# Refining a minibinder against a fungal DUF866 protein

The target was a DUF866-domain-containing protein from Neocallimastigaceae, possibly a single domain of it: MGRFQIQWKMYKENVSKIKPVDNEWEIKFKCEKCDEISNTFAVVDGDEEMEIPGSRGVSNLVIKCKSCKSNGNVNIEKNSIQAYDDENENFKPLVNMECRGLIPEEWNISGMFEGEGSSENKIEEIELEDREWSGYDEENDAAILISDVDYQIKKIK

The starting design was an 86-residue helical minibinder: QHQNRRRNRRRRRQLRQMKRLQSLMIKLIELLLEMDQRSRRGGGRKGKGGFDSKQQRKVETLMELLLRMIRRFIRRQERRKRRHQQ

In silico complex, binder last:
Amino acid sequence: MGRFQIQWKMYKENVSKIKPVDNEWEIKFKCEKCDEISNTFAVVDGDEEMEIPGSRGVSNLVIKCKSCKSNGNVNIEKNSIQAYDDENENFKPLVNMECRGLIPEEWNISGMFEGEGSSENKIEEIELEDREWSGYDEENDAAILISDVDYQIKKIK
Amino acid sequence: QHQNRRRNRRRRRQLRQMKRLQSLMIKLIELLLEMDQRSRRGGGRKGKGGFDSKQQRKVETLMELLLRMIRRFIRRQERRKRRHQQ
């Protein structure tokens, strides 16, 4: 079993503490045994439970490799989601996942994000699939800018 | 079942984006009308350089934001067109 971390970075103005609203992750996996990379993104729902074949345990997602037939599973680590609040566009941790028989290769950024404006007001419905977003904070009469969104996936201890 | 959920989620997202665009356009129009009304009442105040620069910055901010949103909407429509043609 390997532990992996999605880390992300962005340029931001007038918004802080950006985090996902949902605990769903679209990930393209590689089979650890045969190195085959899936053609499609799997949806890992961090709140879902799936029975692991031949085990009493559950995981968020169970995948059988189409090539070598080995079983893999994925868990989103509880309470591992962190908001982005860096001012210097450094990569920062976003979420941790535990993978058995699988290596996460690619994250398809999707879903809704939220953040805070300068008066700690909630900024909702942020969407980052285009690696940028802009909005208007009516409470503070400020333009919210997010750009240069990037990520990396690192194996961690 | 998954295809229907993705289609519904995509439709709701498009509706939200259209509502946000509409709301911002209304806000911009209101600000422009307010600026025009102040200019008419103020007479010669335009020449002082103190002409409500805060409100002018708000208008510029909203126009820039609207342009970004419109460009993004156009790019998404062009991507949808290419997928249907292929």

The target site combined strand residues, including Trp133, Ser134, Gly135, Tyr136, Ala143 and Leu145, with loops bearing acidic residues such as Glu127, Glu129, Asp130, Glu132 and Glu138.

All structures, and all gains or losses in binding, were computed rather than measured. Each step altered the working design, meaning the best so far. At first this was the starting design, which could not be placed reliably on the target.

## 1. Arg16Tyr/Arg20Glu/Arg68Asp

Against the working design, Arg16Tyr/Arg20Glu/Arg68Asp was predicted to give a poorer binder. No dependable pose emerged. Removing positive charge from both helices while adding carboxylates may have suited the acidic site badly. The changes were dropped.

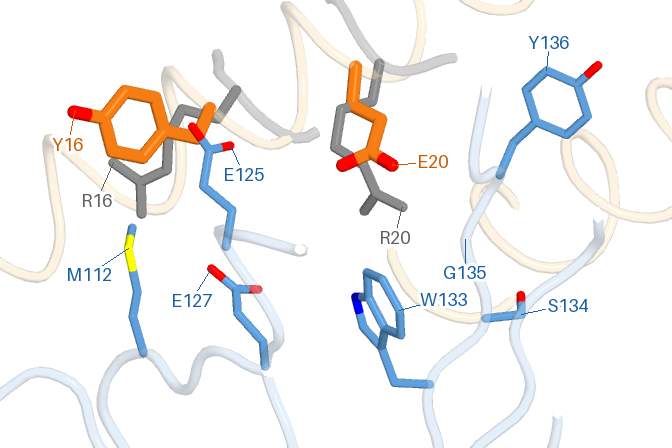
Arg16Tyr/Arg20Glu with target Met112, Glu127 and Trp133, showing old side chains in gray, new ones in orange and target residues in blue. Only one of the repeated predictions is pictured each time, with dashes for its possible hydrogen bonds; a bond that most other predictions lack is treated as absent in the text.

## 2. Lys27Asn/Leu65Lys/Arg75His

With Lys27Asn/Leu65Lys/Arg75His in place, predicted binding was weaker. Helix 1 lost a charge, and helix 2 traded a hydrophobic side chain for a charged one and an arginine for a mostly neutral ring. No reliable contacts explained the result, and the starting design stayed.

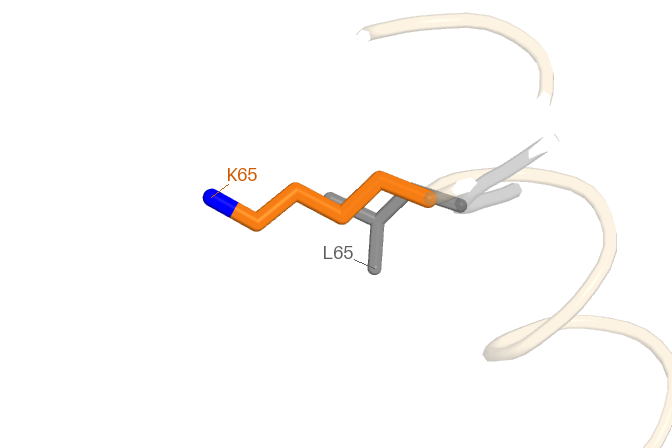
Leu65Lys, with the old binder laid onto the new pose and no target residue close enough to draw.

## 3. Arg16Met/Leu62Phe/Arg68Ser

Arg16Met/Leu62Phe/Arg68Ser undermined the modelled interaction. Two arginines became neutral and a helix 2 leucine became aromatic, but the binder's position remained uncertain. None was kept.

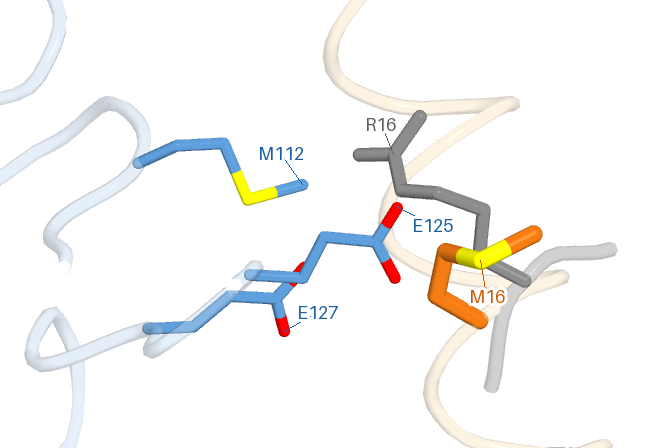
Arg16Met with target Met112, Glu125 and Glu127.

## 4. Arg16Phe/Leu62Pro/Arg68Leu

The Arg16Phe/Leu62Pro/Arg68Leu variant lost predicted affinity and was set aside, again without a trustworthy pose. Proline lacks the backbone NH that a helix needs, so it may have disrupted helix 2 and masked any effect of the other changes.

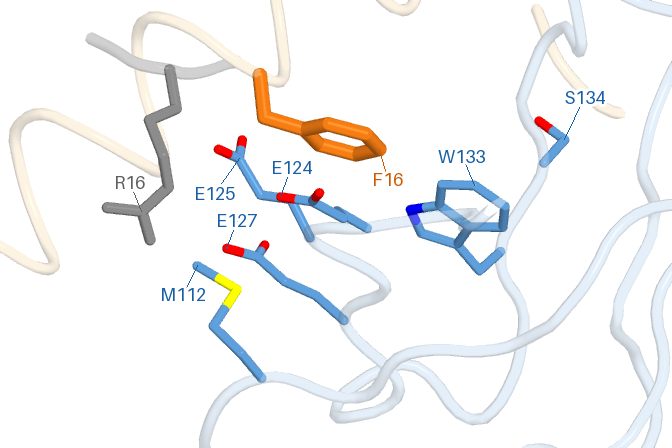
Arg16Phe with target Met112, Glu125, Glu127 and Trp133.

## 5. Leu62Ser/Arg72Lys/Arg75Phe

In silico, Leu62Ser/Arg72Lys/Arg75Phe lowered affinity. On helix 2, position 62 turned polar, 72 kept its charge and 75 turned aromatic. Without a settled pose the cause was unclear, and the variant was discarded.

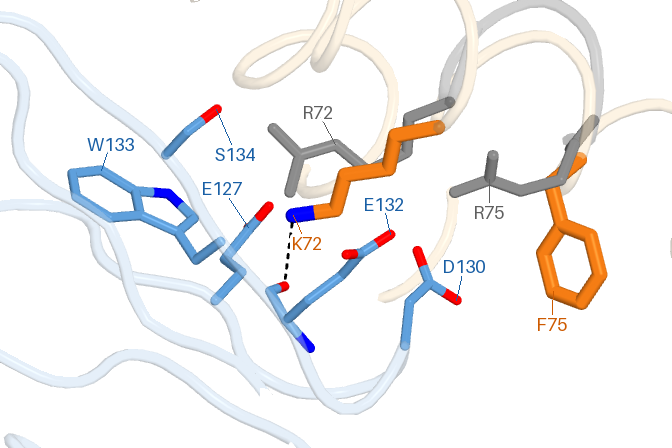
Arg72Lys/Arg75Phe with target Asp130, Glu132, Trp133 and Ser134.

## 6. Arg13Glu/Lys27Arg/Leu65Lys

Arg13Glu/Lys27Arg/Leu65Lys was predicted to make a poorer binder than the working design, which stood. The binder still had no definite placement. Lys27Arg was conservative, so the charge reversal at 13 and the loss of leucine at 65 were likelier, though unproven, causes.

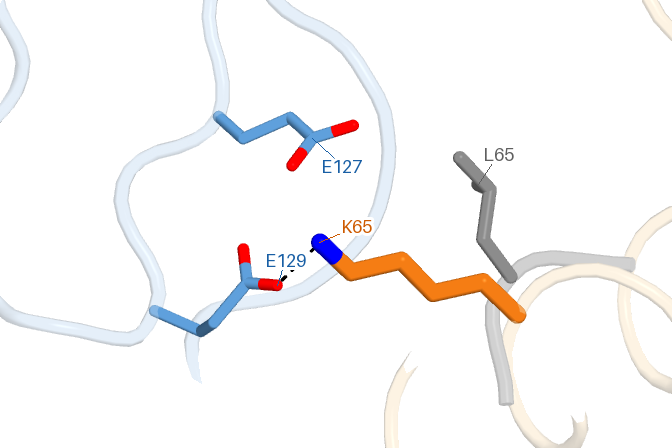
Leu65Lys with target Glu127 and Glu129, the old binder laid onto the new pose.

## 7. Arg13Phe/Arg16Gln/Arg72Tyr

With Arg13Phe/Arg16Gln/Arg72Tyr, computed binding was weaker. Three arginines became neutral, perhaps reducing attraction to the acidic target, but no firm contacts supported that reading. The changes were not retained.

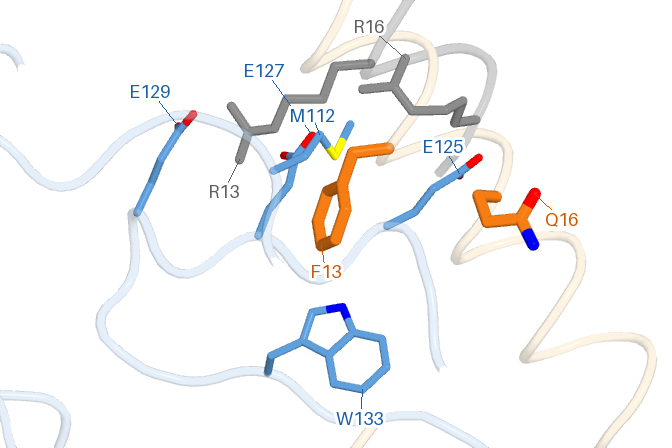
Arg13Phe/Arg16Gln with target Met112, Glu127, Glu129 and Trp133.

## 8. Arg20Trp/Leu62Ile/Leu65Trp

Arg20Trp/Leu62Ile/Leu65Trp weakened the predicted interaction and was rejected. Each helix received a bulky indole, and position 62 a beta-branched side chain less suited to helices. The pose stayed unresolved, leaving any clash unconfirmed.

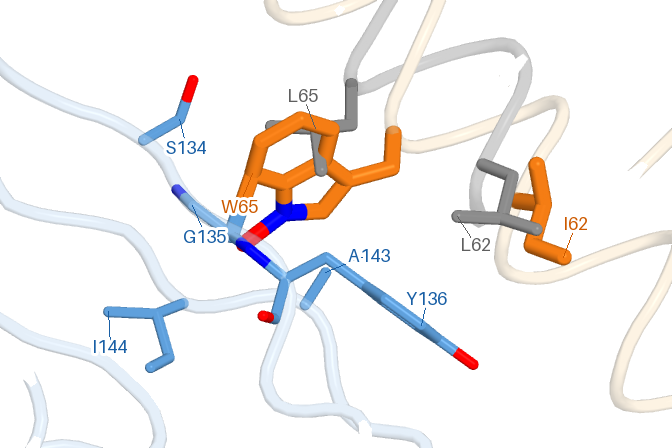
Leu62Ile/Leu65Trp with target Gly135, Tyr136 and Ala143.

## 9. Arg13Ile/Leu62Ala/Leu65Phe

The Arg13Ile/Leu62Ala/Leu65Phe variant lost modelled affinity. Position 13 became hydrophobic, while on helix 2 one leucine shrank and its neighbor a turn away grew. No convincing interface appeared to explain the loss, and the working design was unchanged.

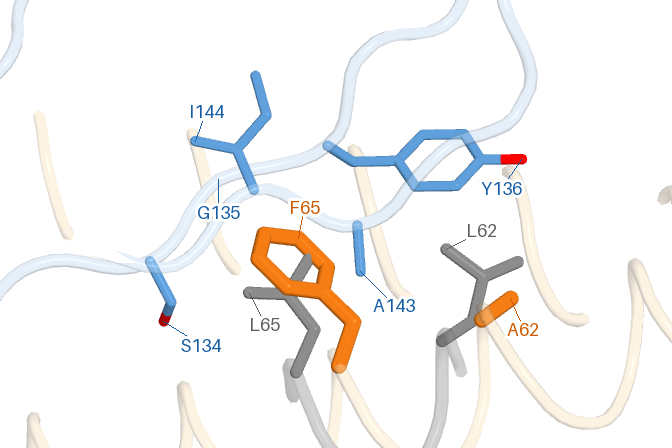
Leu62Ala/Leu65Phe with target Gly135, Tyr136 and Ala143.

## 10. Lys27His/Leu62Phe/Arg68Ala

Lys27His/Leu62Phe/Arg68Ala was expected to lower affinity and was dropped. As in step 3, an aromatic at 62 accompanied a small residue at 68. The pose was again unreliable, so neither could be singled out.

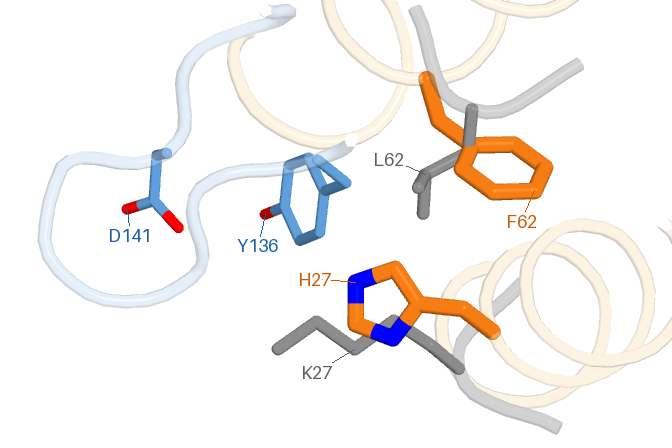
Lys27His/Leu62Phe with target Tyr136 and Asp141.

## 11. Arg16Asn/Arg20Phe/Arg72Tyr

Against the working design, Arg16Asn/Arg20Phe/Arg72Tyr gave a poorer predicted binder. Three charges gave way to an amide and two rings, with no well-defined contacts to account for the result. The starting design remained.

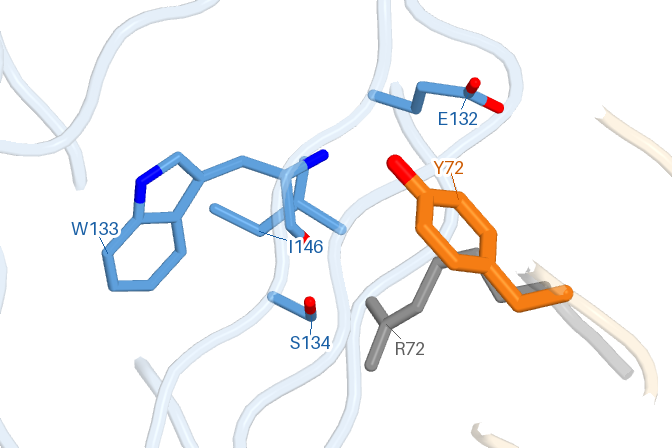
Arg72Tyr with target Glu132, Trp133, Ser134 and Ile146, the old binder laid onto the new pose.

## 12. Arg13Met/Arg76Ser

With Arg13Met/Arg76Ser in place, predicted binding was stronger, and the binder now adopted a credible pose. Met13 on helix 1 lay against target Glu127 and Glu129, while Ser76 on helix 2 hydrogen-bonded to target Asp130.

Methionine's flexible chain can rest along the aliphatic part of a glutamate, and serine offers a short-range donor to a carboxylate. Removing arginines was evidently compatible with this acidic site, although the two contributions could not be separated. Both changes entered the working design.

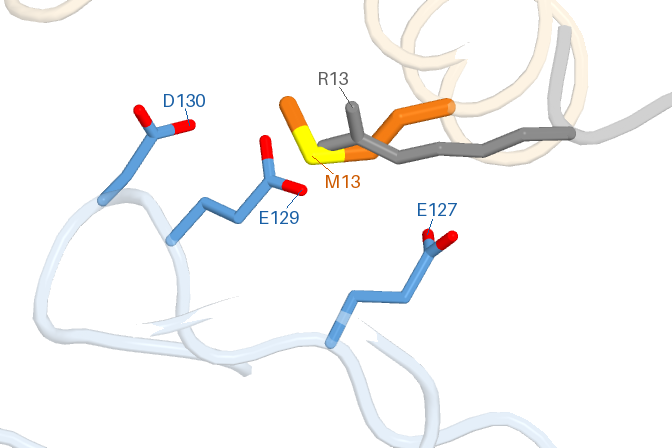
Arg13Met with target Glu127, Glu129 and Asp130.

## 13. His2Phe/Ser23Arg/Arg72Met

His2Phe/Ser23Arg/Arg72Met greatly reinforced the modelled interaction. On helix 2, Arg72 had packed only against target Glu132, whereas Met72 also reached Trp133 and Ser134. A flexible, nonpolar chain plausibly fitted this strand well. Positions 2 and 23 on helix 1 made no consistent target contact before or after.

Elsewhere, binder Arg68 gained a hydrogen bond to target Ser134 and binder Arg83 a salt bridge with target Glu129, which Met13 no longer touched. Met72 was the most visible contributor, but it was not tested alone. All three changes were carried forward.

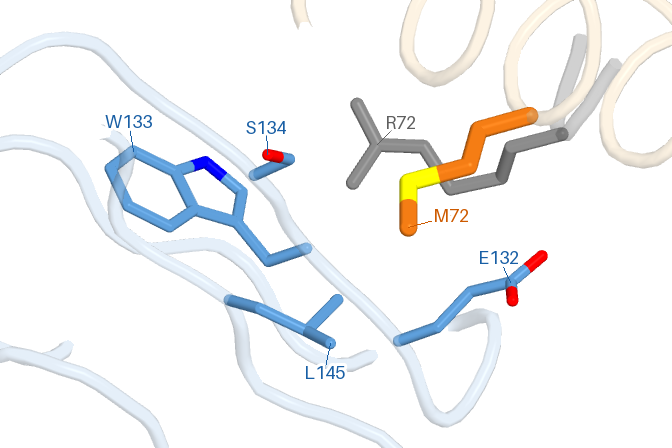
Arg72Met with target Glu132, Trp133, Ser134 and Leu145.

## 14. Arg9Glu/Arg10Pro/Arg68Gly

The Arg9Glu/Arg10Pro/Arg68Gly variant suffered a large loss of predicted affinity, and its pose became uncertain. On helix 1, Arg9 had formed a salt bridge with target Glu26, and Arg10 with Glu129 and Asp130. On helix 2, Arg68 had hydrogen-bonded to target Ser134 and leaned on Leu145.

Glutamate probably turned attraction into repulsion, while proline and glycine removed contacting side chains and tend to destabilize helices. Any of these could have contributed. The step 13 design was kept.

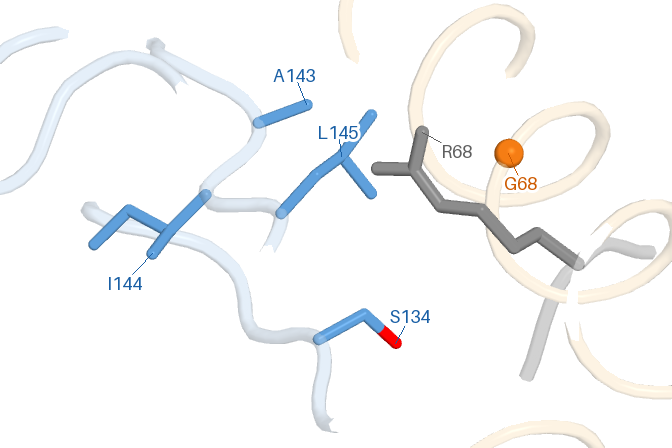
Arg68Gly with target Ser134, Ala143 and Leu145.

## 15. Lys27Leu/Leu33Gln/Arg68Ile

In silico, Lys27Leu/Leu33Gln/Arg68Ile raised affinity. On helix 1, Leu27 preserved the lysine's packing against target Tyr136 and Glu138 but gave up its salt bridge with Glu138, which binder Arg23 took over. Position 33 had no lasting target contact in either form. On helix 2, Ile68 lost the hydrogen bond to target Ser134 but stayed against Leu145, a natural partner for a nonpolar side chain.

Binder Arg20 gained a hydrogen bond to the backbone of target Ser134, and binder Met69 replaced Leu65 against target Gly135. The gain may have reflected hydrophobic packing with neighbors assuming the polar duties. Leucine at 68 had appeared in a poorer variant in step 4, but alongside a proline and in a different background. All three changes were kept.

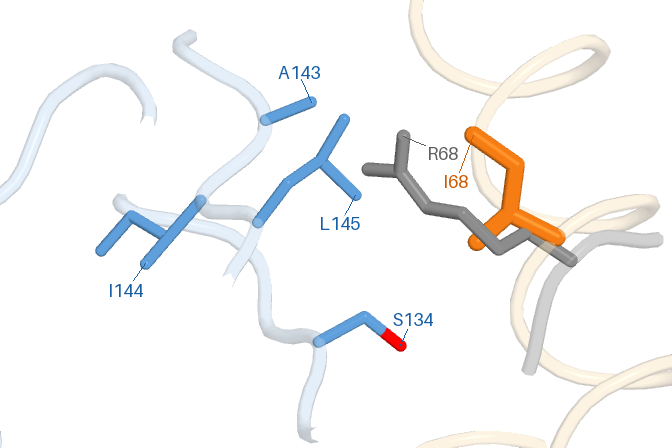
Arg68Ile with target Ser134, Ala143 and Leu145.

## The final design

The best design overall came from step 15. It had a confidently modelled interface and was predicted to bind far better than the start, carrying His2Phe/Arg13Met/Ser23Arg/Lys27Leu/Leu33Gln/Arg68Ile/Arg72Met/Arg76Ser.

Its sequence was: QFQNRRRNRRRRMQLRQMKRLQRLMILLIELLQEMDQRSRRGGGRKGKGGFDSKQQRKVETLMELLLIMIRMFIRSQERRKRRHQQ

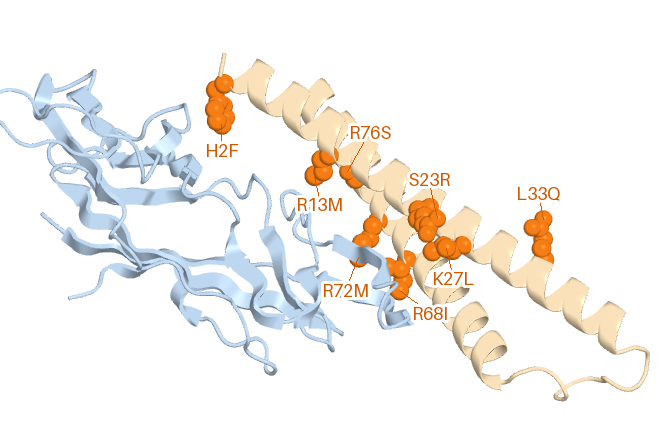
The final complex, with the target pale blue, the binder pale orange and side chains that differ from the start as orange spheres.

## What this target wants from a binder

The predictions favored nonpolar side chains over the target's strands. Binder Leu24, Leu27, Leu62 and Leu65 gathered around target Tyr136, Ile68 met Leu145, and Met69 and Met72 covered the stretch from Glu132 to Gly135. Further along, binder Met13 rested on target Glu127, and Phe2 ended up against Glu26 and Phe41.

Around this patch, they favored positive charges facing the target's carboxylates. Binder Arg9 paired with Glu26, Arg10 and Arg83 with Glu129, Arg16 with Glu127, Arg23 with Glu138, Lys58 with Asp141, and Arg75 and Arg79 with Glu132. Target Asp130 engaged Arg10, Arg79 and the small donor Ser76, while binder Arg20 lay on target Trp133 and bonded to the Ser134 backbone.

The predictions disfavored variants that introduced acidic residues, put proline or glycine in the helices, or replaced Arg16, Arg20, Leu62, Leu65 or Arg75. Because changes always came in groups, these are trends rather than rules for single positions.